# A helical minibinder against an SLH domain-containing protein

The starting design was a 63-residue, three-helix minibinder that laid its first helix and the long loop after it across an SLH domain-containing protein from Eubacteriales. All structures and outcomes described here were computed, and none was tested experimentally.

Target sequence: MLYEKTTDKTPAPVSPNPFTDTTNPRILKAFALGITQGTSATTFTPNKLINRQECATMLFRTIKAIAPSADYSIAGVPDFPDQKDIDSWAAESTKYMSKLGIIKGDDKGYFMPKATTTGQEASGYGTATREAALLMSVRTYDAI

Starting design: MKKSKEEIIEIFAYVLAVLKERTDKSDKPDPFEKNYSEEERRIGKKLKKNFTPDQLKELLKKL

The two are predicted to dock like this:
């Protein structure tokens, strides 16, 4: 009686389903929580590979969905050497996830947020590997 | 109001469902492997071998 039921429940899948290309109820629940976004108003685009800044942003949104009242300050977090390649919508999440040690740069401190050339895309530069994305998720869970 | 451990684990199952669709199944080397502890490397190998939401939930219950 002390707590409202709405604070202790995971959401239903979004309904009606806005996407034409997935019916996965767990993806629709992630969307309802604001953790993931589609590639358009009506497409999720399964198999589109996630880049590192997108992964950081998704995990940041996950923390916020779980602990909305926590302190999310990034004051004092320095720019990465490749800050100019990080999109403005990912600037906060990349710094926060780095501050917590969940996502770290390479040997030289580069974040490697995304591919910016066709050659980089072909080589997988900035793509989150499956192993890295899974470990970042575990680190995120541990940090909550 | 804090979410229960069970609810948090379910939310991470939603995250895994997205990552299952958005990450390459290939065994590419991870350029950031040097940043993992031995325990994290063991966990990552277990998760990669059992890449399902239910296996993630089992692992997280133990943490």
């Amino acid at each position: 009686m002390l707590y409202e039921k709405t604070t202790d429940k995971t959401p239903a899948p979004v309904s009606p389903n806005p996407f034409t290309d997935t019916t996965n109820p767990r993806i629709l629940k992630a969307f309802a929580l604001g953790i993931t976004q589609g590639t358009s108003a009506t497409t999720f685009t399964p198999n589109k590979l996630i880049n590192r800044q997108e992964c950081a942003t998704m995990l940041f949104r996950t923390i916020k969905a779980i602990a909305p009242s926590a302190d999310y300050s990034i004051a004092g977090v320095p720019d990465f050497p490749d800050q100019k390649d990080i999109d403005s919508w990912a600037a906060e999440s990349t710094k926060y996830m780095s501050k917590l040690g969940i996502i770290k740069g390479d040997d030289k401190g580069y974040f490697m947020p995304k591919a910016t050339t066709t050659g980089q895309e072909a080589s997988g530069y900035g793509t989150a590997t499956r192993e890295a994305a899974l470990l970042m998720s575990v680190r995120t869970y541990d940090a909550i | 109001m804090k979410k229960s451990k069970e609810e948090i684990i379910e939310i991470f199952a939603y995250v895994l469902a997205v990552l299952k669709e958005r990450t390459d199944k290939s065994d590419k080397p991870d350029p950031f492997e040097k940043n993992y502890s031995e325990e994290e490397r063991r966990i990552g190998k277990k998760l990669k071998k059992n890449f399902t939401p239910d296996q993630l939930k089992e692992l997280l219950k133990k943490l």

Along helix 1, binder Phe12, Val15, Val18 and Leu19 covered a largely nonpolar target surface that included Ile35, Met58 and Tyr141. The long loop passed target Arg130 and Arg52, while helix 3 reached target Arg26 and Tyr141. Each variant was built from, and compared with, the best design so far, called the template.

## Helix 1 and its surroundings

Asp54Glu left predicted binding about the same relative to the template, which was retained. Both side chains formed a salt bridge with target Arg26, so the extra methylene apparently mattered little.

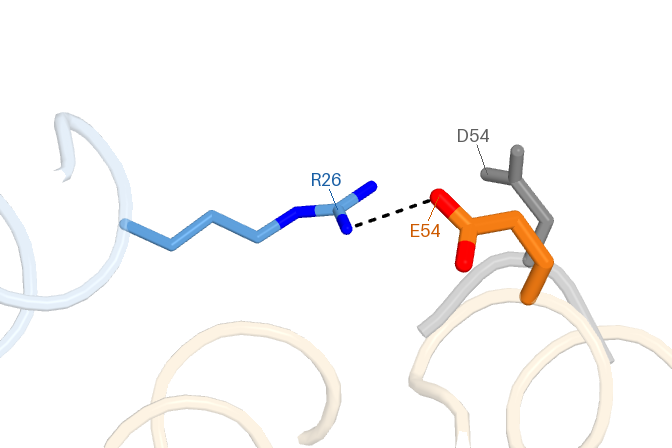
Asp54Glu beside target Arg26, with the old side chain gray, the new one orange and the target blue. In every panel, a dashed line is a polar contact in that particular model; the text follows the consensus of the predictions, so the two can differ.

Thr23Val was predicted to make binding stronger and entered the template. Threonine had hydrogen-bonded to target Arg130; the similarly sized valine instead nestled against target Ala128, Thr129 and Arg130. Binder Asp24 gained a backbone hydrogen bond with target Ala128, suggesting that a better-seated loop outweighed the lost polar contacts.

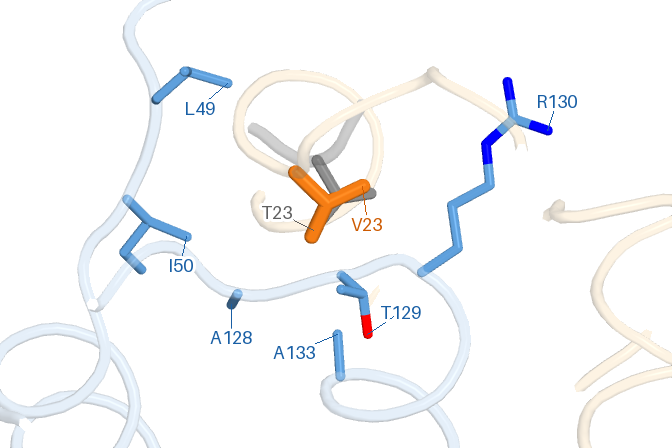
Thr23Val among target Leu49, Ile50, Ala128, Thr129 and Arg130.

With Glu7Leu + Ala13Gln, predicted affinity fell sharply. Leucine lay against target Asp8, Lys9 and Thr10, but glutamine lost alanine's close fit to target Arg26, and binder Tyr14 lost its hydrogen bond to target Thr10. Either mutation could have unsettled the helix.

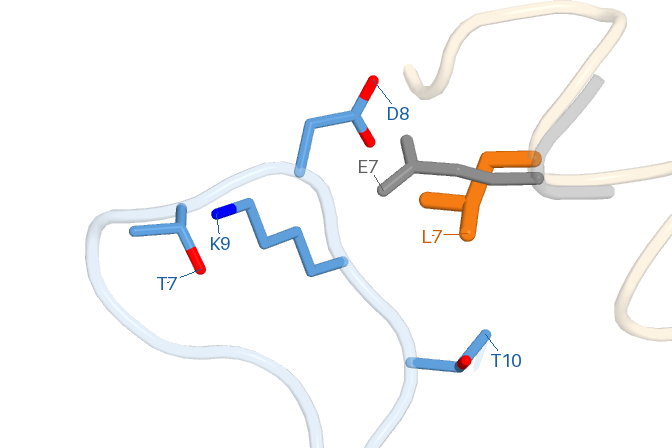
Glu7Leu beside target Thr7, Asp8, Lys9 and Thr10.

Arg22Lys + Phe32Glu improved predicted binding, and both were carried forward. Lysine preserved arginine's hydrogen bonds to the backbone of target Phe44 and Thr45. Where phenylalanine had simply rested against the target, glutamate formed salt bridges with target Arg52 and Arg139 and hydrogen bonds to the backbone of Lys104 and Gly105. An acid plausibly suited this basic patch, although neither mutation was tried alone.

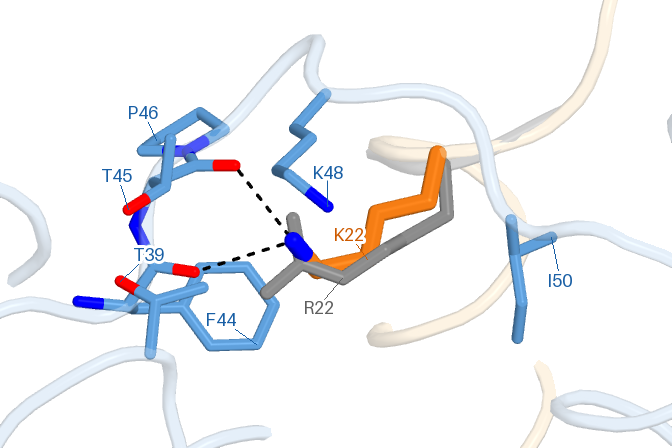
Arg22Lys near target Phe44, Thr45, Lys48 and Ile50.

Lys3Tyr + Lys25Tyr was expected to strengthen binding, and this variant became the template. Binder Tyr3 kept the contact with target Ile66 and added Lys9 and Thr10. Binder Tyr25 lay against target Arg130 as lysine had, perhaps benefiting from the removal of a like charge.

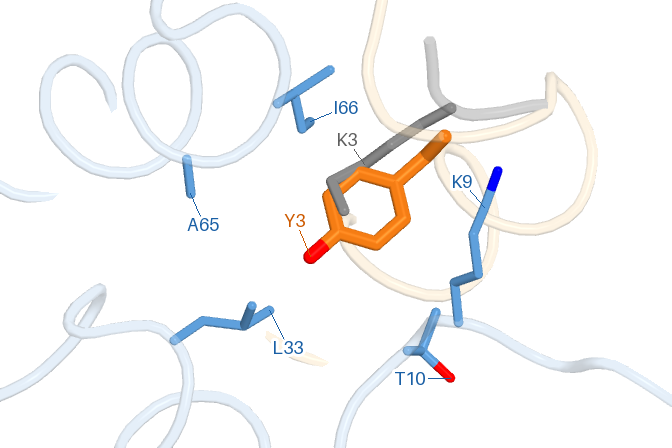
Lys3Tyr among target Lys9, Thr10, Leu33 and Ile66.

With Glu6Lys + Tyr25Lys, modelled affinity dropped steeply. Binder Lys6 gained a contact with target Thr6, but the restored Lys25 only grazed target Asn47, and binder Asp27 lost its salt bridge to target Arg130. Positive charge may have been unwelcome near that arginine.

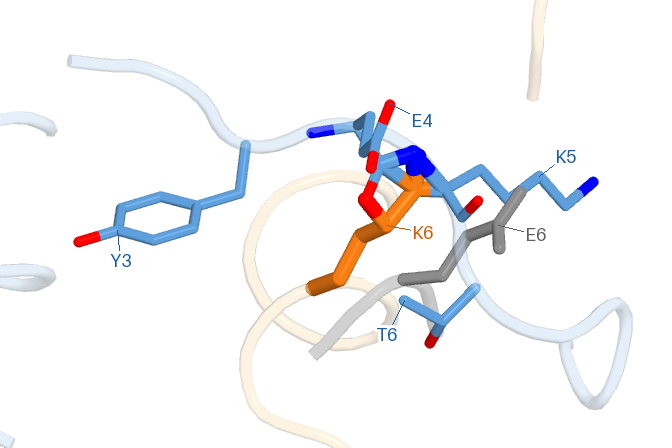
Glu6Lys beside target Tyr3, Glu4, Lys5 and Thr6.

## The helical faces and adjoining loops

Relative to the template, predicted binding deteriorated with Phe12Met + Leu56Phe. Methionine still met target Ser137, Thr140 and Tyr141 but lost the ring's contacts with Thr62 and Ile144. Binder Phe56 fitted more closely than leucine against target Ser137 and Val138, apparently without compensating.

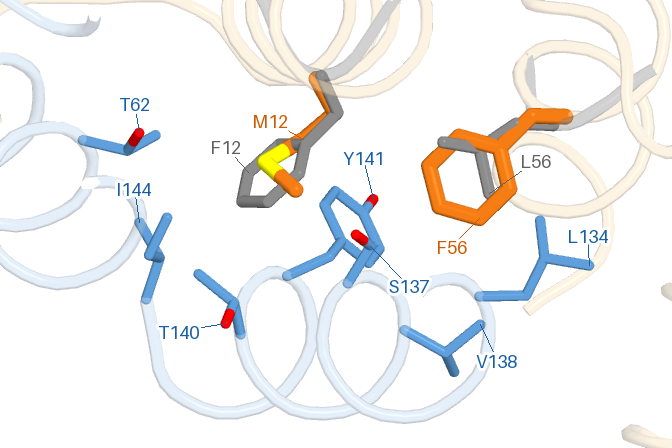
Phe12Met + Leu56Phe among target Thr62, Ser137, Val138, Tyr141 and Ile144.

Lys22Ile + Phe51Gln was predicted to make binding much weaker. Isoleucine kept the backbone pairing with target Ile50, but its hydrocarbon side chain could not hydrogen-bond to target Phe44 and Thr45. Glutamine gave up phenylalanine's contacts with target Arg130 and Leu134, so both mutations may have contributed.

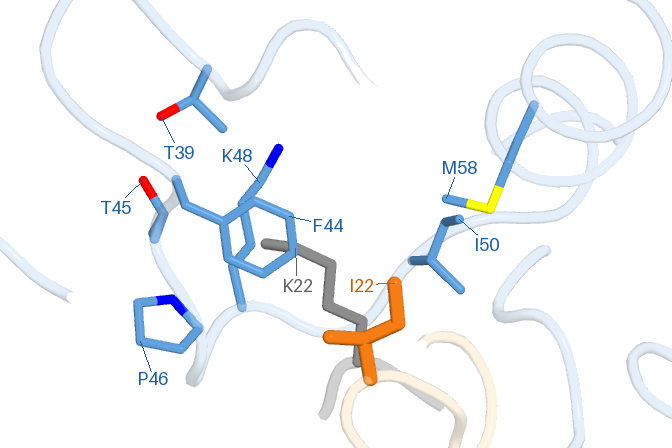
Lys22Ile near target Phe44, Thr45, Ile50 and Met58.

With Tyr25Gly + Glu40Lys, computed affinity fell far below the template's. Glycine left no side chain to cover target Arg130. Binder Lys40 paired with target Glu131, but at the expense of glutamate's salt bridge to target Arg139 and its contact with Leu135.

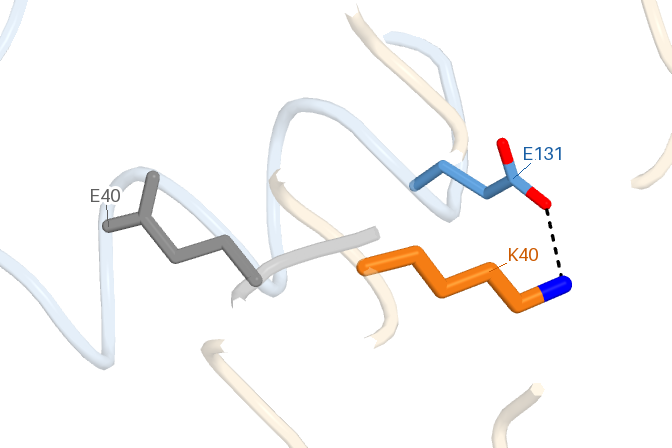
Glu40Lys near target Glu131, with the old binder superimposed on the new pose.

Lys22His + Lys45Asn greatly worsened predicted binding. Histidine hydrogen-bonded to the backbone of target Lys48 instead of Phe44 and Thr45. Binder position 45 had no lasting target contact before or after, making histidine the likelier cause, though asparagine could have destabilized helix 2.

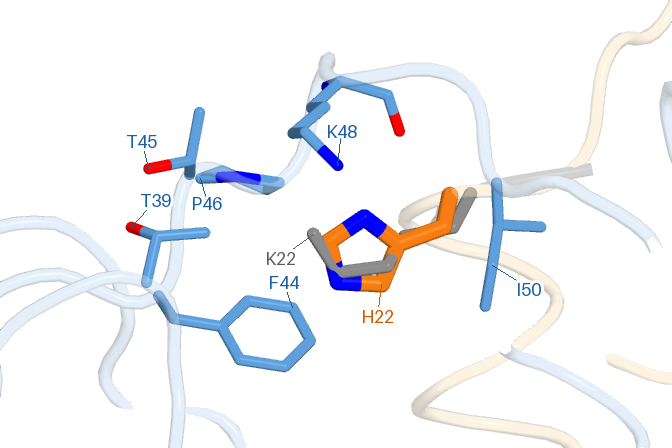
Lys22His near target Phe44, Thr45, Lys48 and Ile50.

Asp24Pro + Glu32Asn was expected to weaken binding severely. Proline, which lacks both a carboxylate and a backbone NH, lost the hydrogen bonds to target Thr127 and Ala128. The shorter, neutral asparagine lost glutamate's salt bridge to target Arg52 and its bonds to the target backbone, probably loosening the loop at a second point.

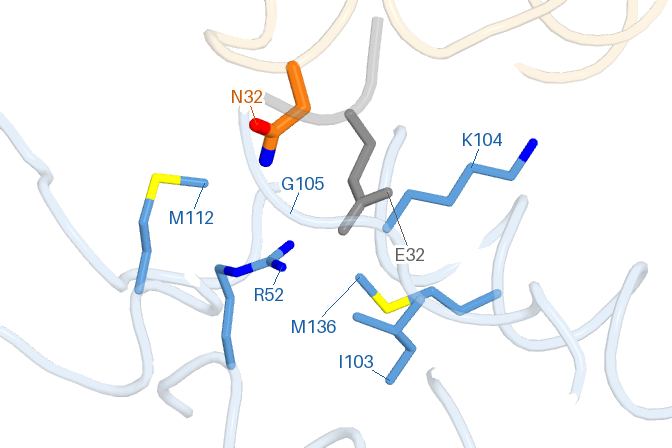
Glu32Asn near target Arg52, Lys104, Gly105 and Met112.

## Helix 3 and the long loop

With Lys45Tyr + Leu60Val, predicted affinity declined sharply. Binder Tyr45 merely brushed target Glu131, and valine still touched target Tyr141. Elsewhere, binder Glu10 lost its salt bridge to target Arg26, but the local contacts did not explain so large a decline.

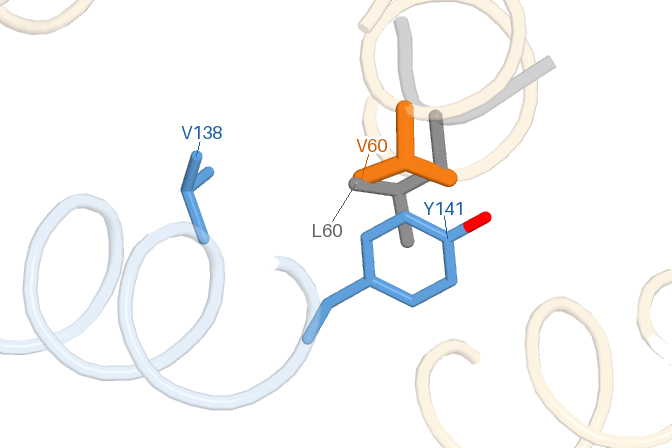
Leu60Val beside target Val138 and Tyr141.

Modelled binding deteriorated greatly with Pro31Ala + Leu60Phe. Alanine lost proline's contact with target Met112, phenylalanine scarcely reached target Tyr141, and the binder shifted on the target. A more flexible loop or a poorly accommodated ring could have been responsible.

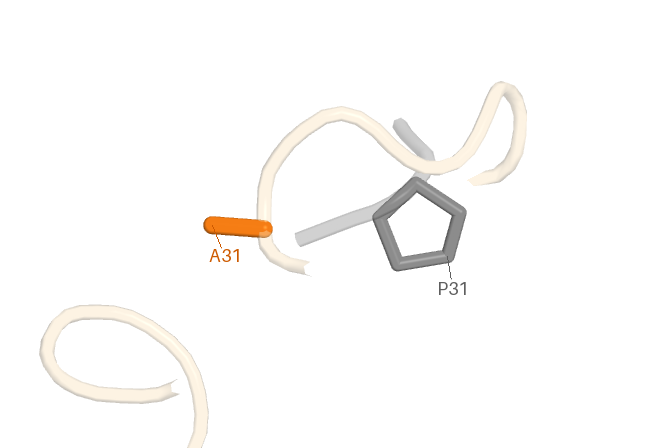
Pro31Ala, with the old binder superimposed on the new pose and no target residue near enough to show.

Asn35Tyr + Asp54Glu was predicted to make binding weaker. Tyrosine gained a hydrogen bond to the backbone of target Asp106, but the bond from its own backbone to target Arg139 disappeared. Asp54Glu kept its salt bridge and had been about neutral in the starting design, which pointed to the tyrosine.

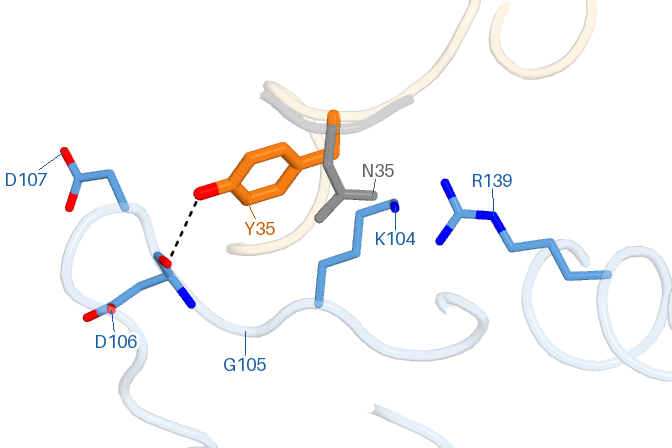
Asn35Tyr near target Lys104, Asp106 and Arg139.

With Glu7Asp + Pro31Gln, computed affinity fell. The shorter aspartate lost a hydrogen bond to the backbone of target Lys9. Glutamine added bonds to the backbone of target Gly126 and Thr127, but binder Glu32 lost contact with target Ile103 and Met136, perhaps because proline had helped to position it.

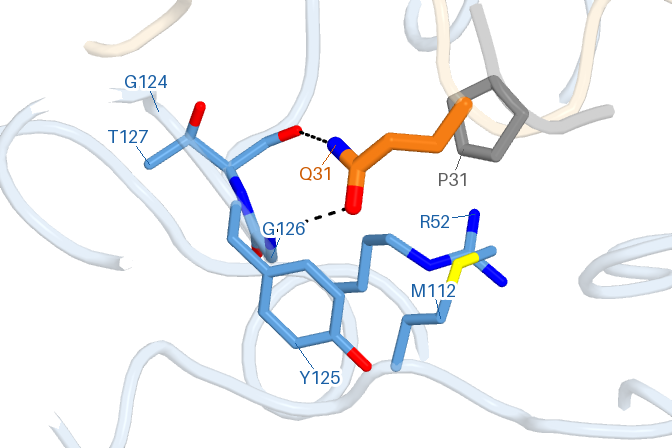
Pro31Gln near target Met112, Tyr125, Gly126 and Thr127.

Glu32Pro + Leu60Asn left predicted binding far poorer than the template's. Neither new residue stayed in contact with the target. Losing both the salt bridge to target Arg52 and the nonpolar contact with target Tyr141 probably contributed.

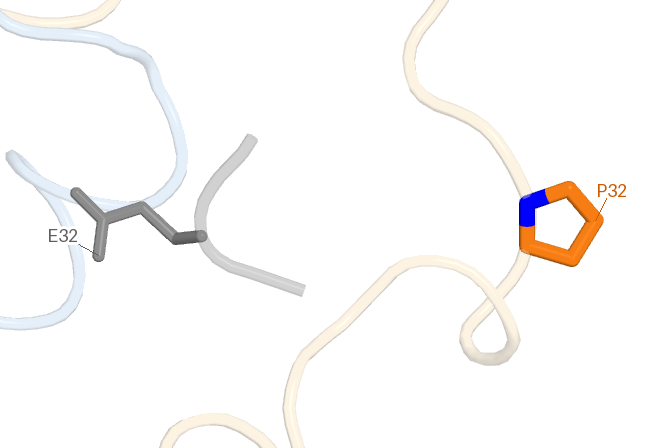
Glu32Pro, with the old binder superimposed on the new pose and no target residue near enough to show.

## The whole interface

The best design carried Lys3Tyr + Arg22Lys + Thr23Val + Lys25Tyr + Phe32Glu and was predicted to bind far better than the starting design, with a confidently modelled interface.

Final design: MKYSKEEIIEIFAYVLAVLKEKVDYSDKPDPEEKNYSEEERRIGKKLKKNFTPDQLKELLKKL

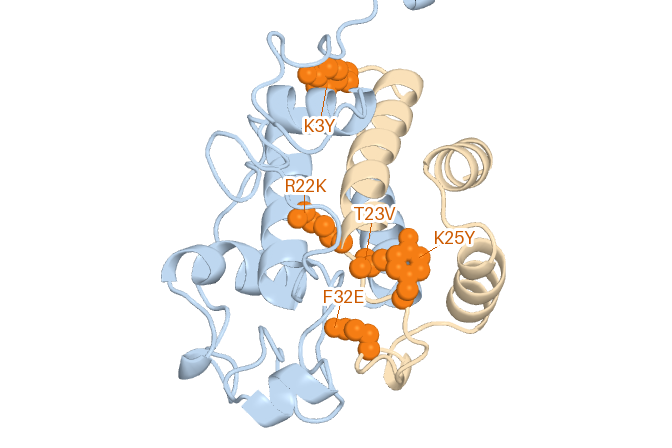
The final complex, with the target pale blue, the binder pale orange and the mutated side chains as orange spheres.

The predictions favored a nonpolar face on binder helix 1, including aromatic Phe12, supported by binder Phe51 and Leu60 against target Leu134 and Tyr141. At binder position 22, they favored a long hydrogen-bond donor able to reach the backbone of target Phe44 and Thr45. In the binder loop, they preferred valine at 23, aspartate at 24, tyrosine at 25 beside target Arg130, proline at 31 and glutamate at 32 facing target Arg52.

Only Thr23Val showed its predicted benefit in isolation; the other preferences were inferred from contacts and paired mutations. Within that limit, the predictions argued against lysine or glycine at binder position 25, removing the acids at 32 and 40, and trading established nonpolar contacts for polar side chains.